# Tuning a minibinder against an archaeal DUF1844 protein

The target is a DUF1844 domain-containing protein from Archaea, possibly just one domain of it.

Target sequence: MSDDILQSEESIKFFSLIHMLQRSALVGLGLMPDHEGEFTPHLEEAKAAIDLIGMLQKRTEGNLEDVEQTLLQGILTELRMQFVQAPKEVERKQAEEQAAEELKQTFEDPQSASVETLIDDDEGSDSEE

Starting binder, a 63-residue minibinder: SESSYEEFFREDFIFFYKFFLRILSRKVKNTKNPKIIEEYERILKSPPSEEGFKEMLRLLLKL

A model of the two together, with the target as the first chain:
């Protein structure tokens, strides 16, 4: 945070901790790369980080300057909004993968009985089947 | 120390910049103050930078 905005060493240290948790939340949301460089959602981990920020907000209630309270609330609100939207994005991507897979199966197997023709006949009949 | 938001965030700076910009964008949609809207648009037109990040936070705190 800017030293112009945060006036004390305690404020700077506090928001350094908040940003570490914010990073963990964003990684868990798949919005920042993990240690392997992947953007993979782990929503339970994202929720855990967001809940820790909420715990810190509750534990510091009444002890934050107006500037600190406004910034912390803004961060927490945005993370919670992104978390609420995350299941819909995962569900949408899964539905797209299913639709693409179903289309691929239909296209790759225009003769739905072609596998049966190859393996079902113990007579080894011709490929007409 | 000499450390700043840019040094603290280092490789993560752009993701944090985008995160706070989303907060700002949402709050600006709820204001009709033309001076705030004008400041917001200037931030949008500028490339991400430490000074831009500070300007963004200052504007956010006005809302």
């Amino acid at each position: 945070m800017s030293d112009d905005i945060l006036q004390s060493e305690e404020s700077i240290k506090f928001f350094s901790l908040i940003h570490m948790l914010q990073r963990s939340a964003l990684v868990g949301l798949g919005l920042m790369p993990d240690h392997e460089g992947e953007f993979t959602p782990h929503l339970e981990e994202a929720k855990a980080a967001i809940d820790l920020i909420g715990m810190l907000q509750k534990r510091t209630e009444g002890n934050l300057e107006d500037v600190e309270q406004t910034l912390l609330q803004g961060i927490l609100t945005e993370l919670r909004m992104q978390f609420v939207q995350a299941p819909k994005e995962v569900e949408r991507k899964q539905a797209e993968e299913q639709a693409a897979e179903e289309l691929k199966q239909t296209f790759e197997d225009p003769q739905s009985a072609s596998v049966e023709t190859l393996i079902d006949d113990d007579e080894g009949s011709d490929s007409e089947e | 120390s000499e450390s700043s938001y840019e040094e603290f965030f280092r490789e993560d700076f752009i993701f944090f910049y985008k995160f706070f910009l989303r907060i700002l964008s949402r709050k600006v949609k709820n204001t009709k103050n033309p001076k705030i809207i004008e400041e917001y648009e200037r931030i949008l037109k500028s490339p991400p930078s430490e000074e831009g990040f500070k300007e963004m936070l200052r504007l956010l705190l006005k809302l």

The site spans a target helix bearing H19, Q22 and R23, another running through V67 to Q82, a loop around M32, and the N-terminal tail. All structures and binding effects here are computed rather than measured, and they could be mistaken.

Each candidate adds mutations to the current lead, the best binder so far, and is compared with it.

## The loop and tail contacts

Binder D12 forms a salt bridge with target R23 and rests on M32, while binder L61 lies against target I5, V67 and T70. Might D12P with L61E make a weaker binder?

Prediction: Yes, much weaker. The candidate has no reliable docked position. Proline cannot form the salt bridge, and glutamate brings charge to a largely nonpolar patch, so either could be responsible.

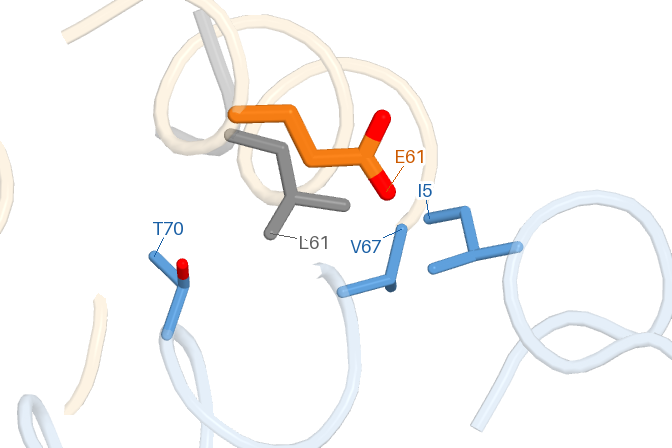
L61E overlaid on the earlier pose near target I5, V67 and T70, with the old side chain gray, the new one orange and target residues blue. Each close-up shows one of several predicted models, with close polar atoms joined by dashes; only those that persist from model to model count as bonds in the text.

Binder F15 sits against target M32, P33 and F39, and binder K54 against target S2. What is the binding outcome of F15Y with K54R?

Prediction: An improvement, and this becomes the current lead. Y15 keeps the same partners, while R54 only grazes target S2 and I5. Both mutations preserve the side chain's character, and the contacts do not explain the gain.

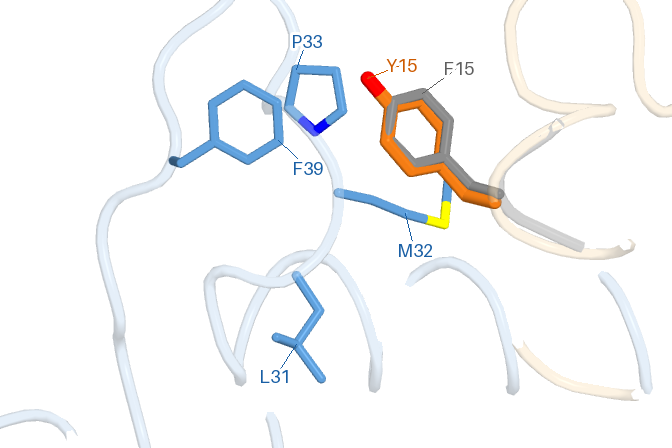
F15Y beside target L31, M32, P33 and F39.

Binder F9 leans on target H19, and binder R54 brushes the target's tail. Does F9L with R54T give better affinity than the current lead has?

Prediction: No, far poorer affinity. No convincing complex emerges. An aromatic ring may suit the histidine better than leucine does, though R54T could also contribute.

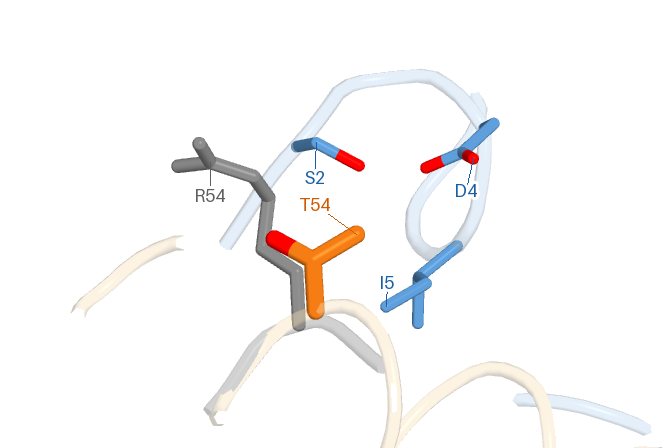
R54T overlaid on the earlier pose near target S2, D4 and I5.

## The central aromatics and the binder's N-terminus

Binder F16 touches target H19, Q22, R23 and M32. Binder R58 contacts target I5 and forms a salt bridge with D4. Claim: F16T with R58L makes a better binder. Agree or disagree?

Prediction: Disagree; it binds far worse. Its placement becomes uncertain. Threonine is probably too small to fill the ring's space, and leucine cannot pair with a charge.

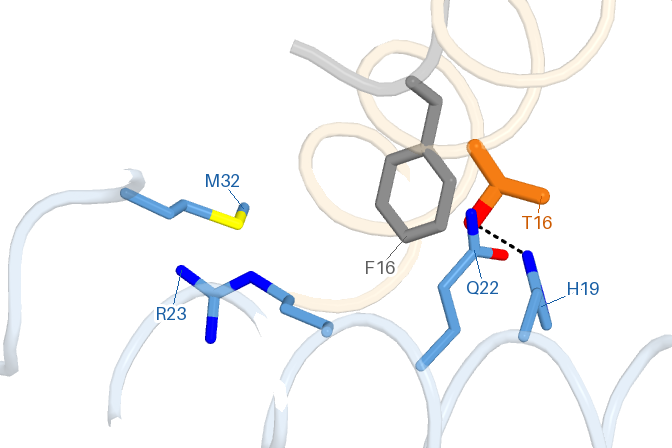
F16T among target H19, Q22, R23 and M32.

Binder Y5 rests on target M1, and binder R54 still skims target S2 and I5. Should Y5F with R54K be a priority to make?

Prediction: No, binding falls sharply. Neither new residue holds a steady contact, and binder L61 loses target I5. The starting binder docked with K54, which casts suspicion on the missing tyrosine hydroxyl without isolating it.

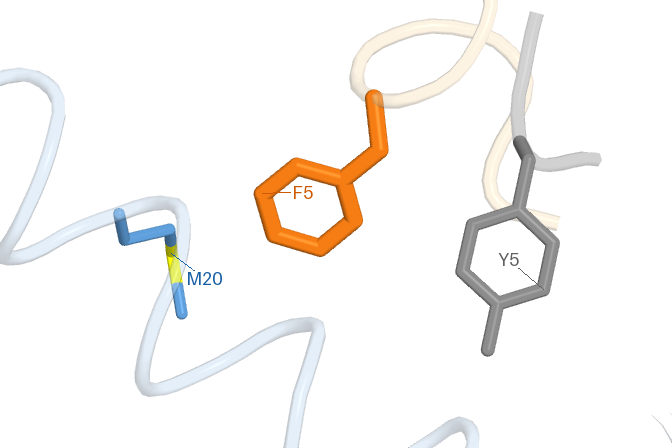
Y5F near target M20, with the old binder overlaid on the new pose.

Binder F19 nestles among target Q22, L26, I75, E78, L79 and Q82, beside binder F16 on target H19, Q22, R23 and M32. After F16Y with F19H, does binding go down?

Prediction: Yes, a long way down. The binder finds no dependable fit. A smaller, more polar histidine is probably ill suited to the leucines and isoleucine around position 19, although this pair cannot separate the two effects.

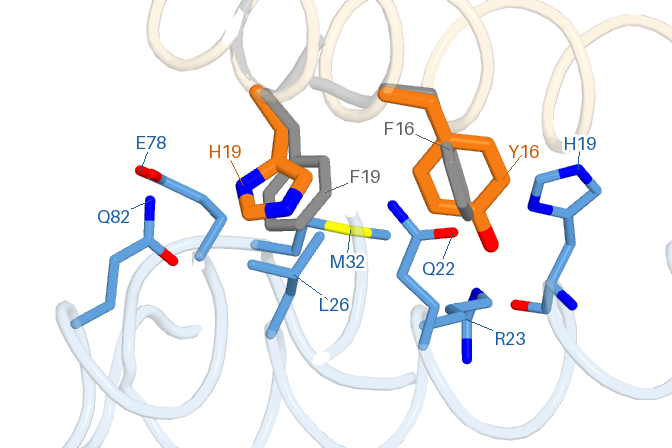
F16Y and F19H overlaid on the earlier pose near target H19, Q22, R23, L26, M32, E78 and Q82.

Binder E2 makes only glancing contact with target M1 and S2. Could E2L weaken binding?

Prediction: Not weaker; stronger, in fact, so it becomes the current lead. L2 settles against target I12, and binder F8 gains target S16. This new nonpolar contact seems to outweigh losing binder Y5's contact with target M1 and binder R58's salt bridge with target D4.

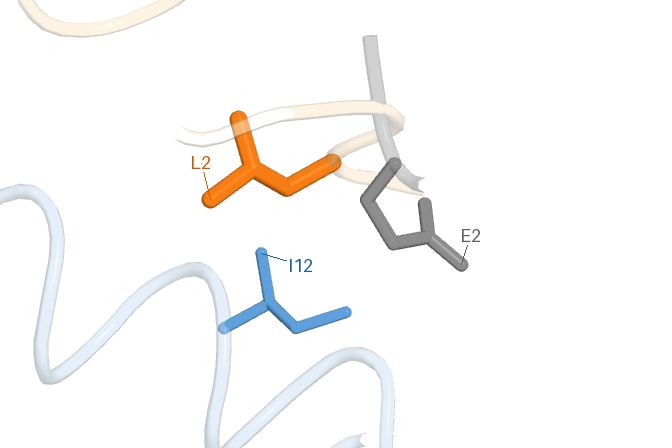
E2L beside target I12, with the old binder overlaid on the new pose.

## Around target H19 and M32

Binder F8 now covers target S16 and H19, while binder R58 lightly touches target D3 and I5. What does F8H with R58S do to binding?

Prediction: A large reduction. H8 merely grazes target R23, and S58 keeps a faint contact with target I5. Losing the nonpolar cover over target S16 and H19 is a plausible cause, with the serine's share unknown.

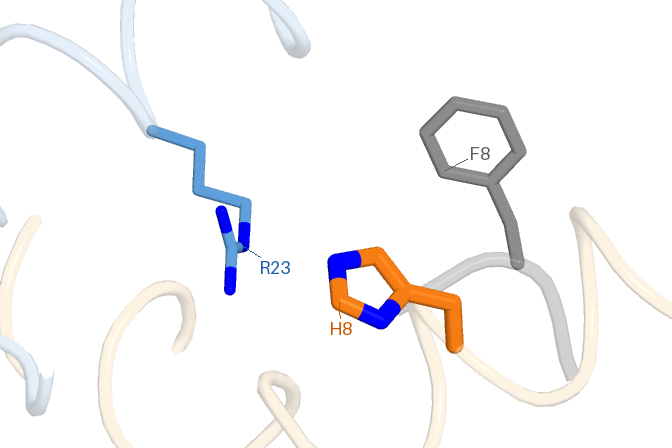
F8H near target R23, with the old binder overlaid on the new pose.

Binder Y15 lies on target M32, P33 and F39, and binder R58 remains at the fringe of target D3 and I5. Does Y15I with R58V raise affinity?

Prediction: No, affinity is much poorer. No trustworthy binding arrangement appears. The loop may need a broad, flat ring, and both new residues branch close to the backbone, which tends to disfavor helices.

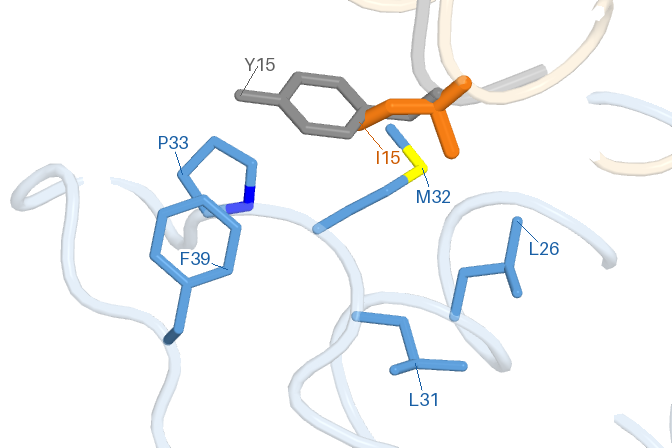
Y15I near target L26, L31, M32, P33 and F39.

Binder F8 contacts target S16 and H19, and binder F16 contacts target H19, Q22, R23 and M32. Claim: F8L with F16Y beats the current lead. Agree or disagree?

Prediction: Agree, it binds better and takes over as the current lead. L8 keeps both partners and adds a backbone hydrogen bond to target H19. Y16 trades target R23 for L26. Binder Y5 gains target I5, L6 and F15, while binder F20 loses target H19 and L71.

The interface seems to reseat, and neither mutation can take sole credit. Since Y16 is accommodated here, F19H looks the likelier cause of the earlier drop.

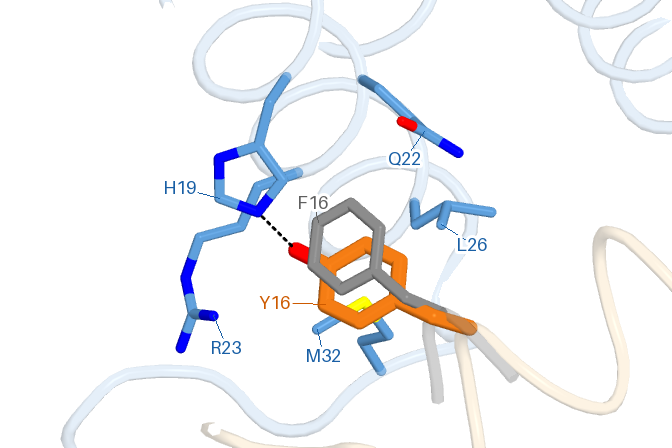
F16Y among target H19, Q22, R23, L26 and M32.

## Binder helix 1 and the target's E78 patch

Binder E6 sits near the like-charged target D4, and binder L8 lies on target S16 and H19, with its backbone bond to H19. Is E6K with L8S worth prioritizing?

Prediction: No, binding drops steeply. The docking becomes unreliable. Lysine should complement target D4, so losing leucine's nonpolar bulk is the more natural suspect.

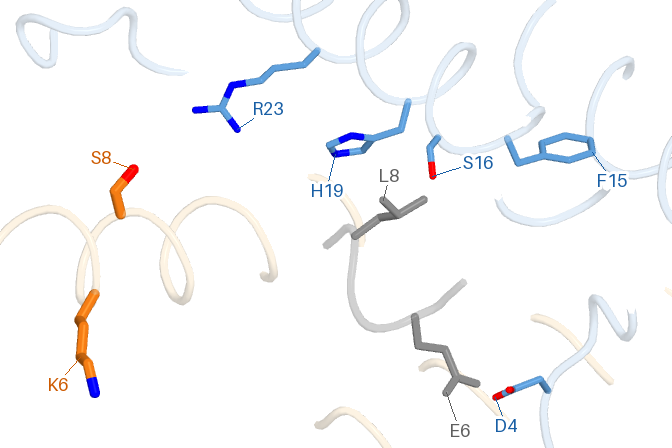
L8S and E6K overlaid on the earlier pose near target D4, F15, S16, H19 and R23.

Binder E6 therefore still faces the negative charge of target D4. After E6I alone, does binding decline?

Prediction: No, it stays about level, and the current lead is kept. I6 has no lasting target contact. Binder S1 gains a backbone hydrogen bond with target L6, binder L2 moves from target I12 to I5, and binder S4 takes up I12. Binder Y5 and L57 lose target I5. Either the repulsion costs little or these shifts offset its removal.

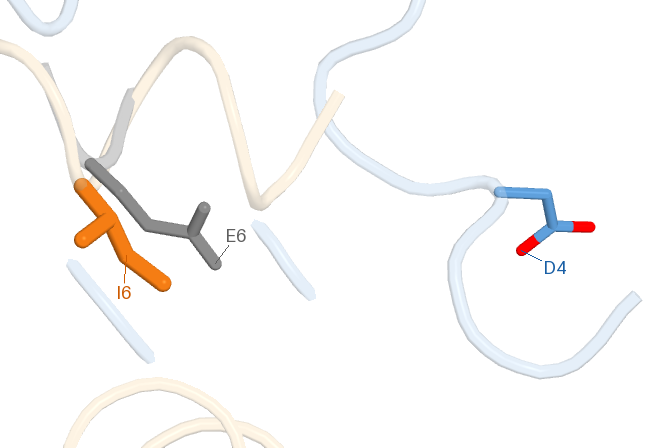
E6I near target D4.

Binder F9 rests on target H19, and binder I23 fits against target G74 and E78. Would F9K with I23K make a weaker binder?

Prediction: Yes, far weaker. The candidate lacks a credible bound position. Lysine might seem a match for target E78, but both mutations put charge where nonpolar side chains sat snugly, which is probably costly.

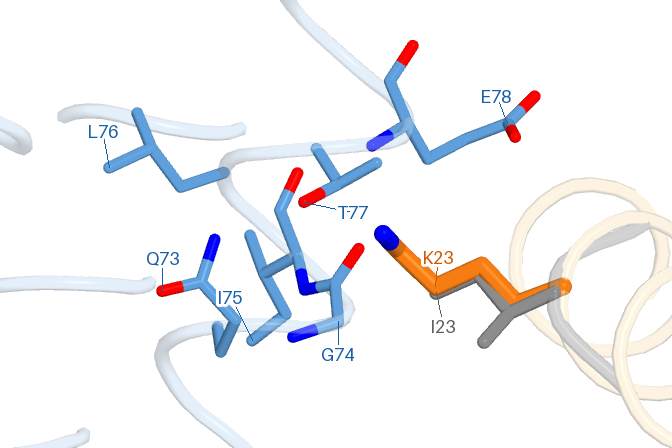
I23K overlaid on the earlier pose along target Q73 through E78.

Binder L8 still holds target S16 and H19, while binder R58 just reaches target I5. How does binding respond to L8M with R58I?

Prediction: A reduction. M8 keeps leucine's contacts and backbone bond and adds target I12 and F15, while I58 only skims target I5. The extra contacts do not explain the loss; methionine's flexibility or the removal of arginine might.

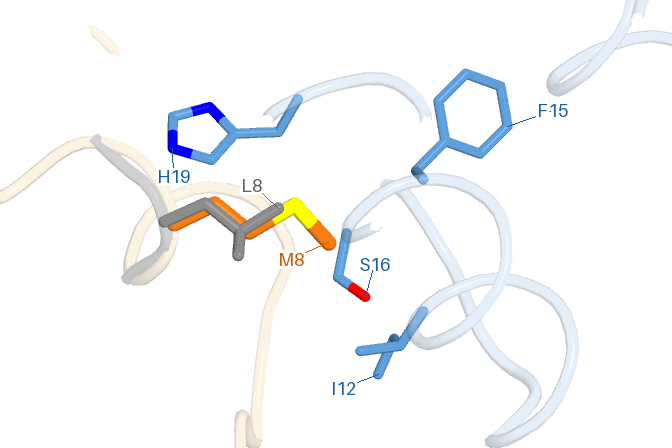
L8M among target I12, F15, S16 and H19.

Leucine thus remains at binder position 8, against target S16 and H19. Does L8E alone give better affinity?

Prediction: No, far poorer affinity. No well-defined complex forms. This single mutation suggests that the spot resists a charged side chain, in keeping with the drops in candidates carrying polar histidine or serine here.

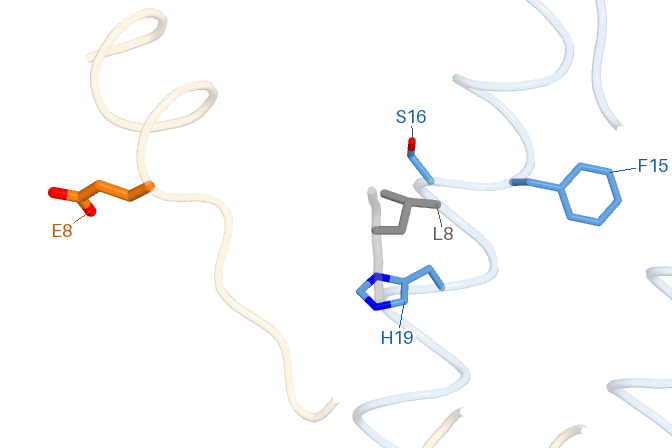
L8E overlaid on the earlier pose near target F15, S16 and H19.

Binder S4 brushes target D4 and I12, and binder R22 forms a salt bridge with target E78. Claim: S4L with R22Y binds better. Agree or disagree?

Prediction: Disagree; it binds much worse. Its position on the target is doubtful. Tyrosine cannot replace the charge pairing, and leucine may disturb the start of binder helix 1.

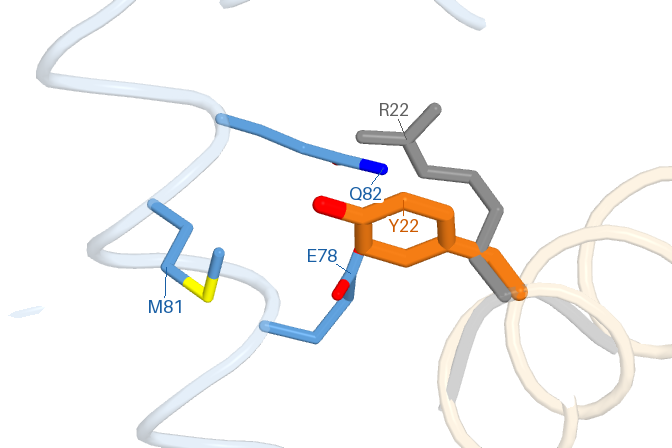
R22Y overlaid on the earlier pose near target E78, M81 and Q82.

## What this target wants

The best design carries E2L, F8L, F15Y, F16Y and K54R. It is predicted to bind far better than the start, with a confidently modelled interface.

Final binder: SLSSYEELFREDFIYYYKFFLRILSRKVKNTKNPKIIEEYERILKSPPSEEGFREMLRLLLKL

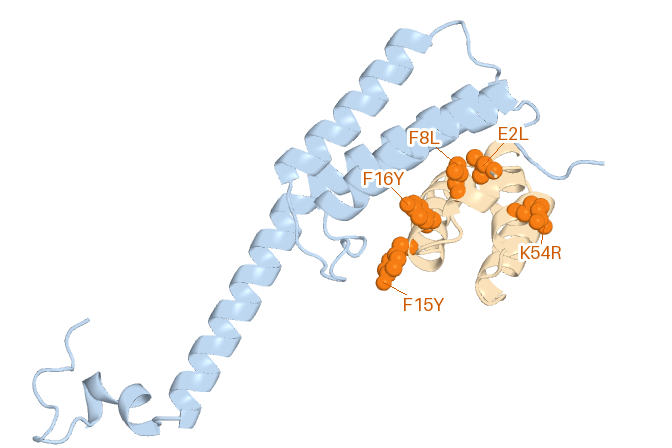
The final complex, with the target pale blue, the binder pale orange and side chains that differ from the start as orange spheres.

The predictions favor an aromatic core: binder F19 between the target's helices, Y16 by target H19, Q22 and L26, Y15 on the M32 loop, and F9 on H19. They also favor binder leucines at position 2, by target I12, and position 8, by target S16 and H19. Binder Y5 and L61 cover the patch around target I5 and L71, and binder I23 should stay nonpolar against target G74.

Charge appears most useful where it has a partner: binder D12 with target R23, and binder R22 and R26 with target E78. Binder position 6 tolerates either glutamate or isoleucine. Every candidate replacing binder R58 fares worse, though always alongside another mutation.

Most of these preferences rest on paired mutations or modelled contacts alone. Taken together, the predictions argue against shrinking the central rings, breaking the salt bridges to target R23 and E78, or putting polar or charged side chains into the nonpolar contacts, most clearly at binder position 8.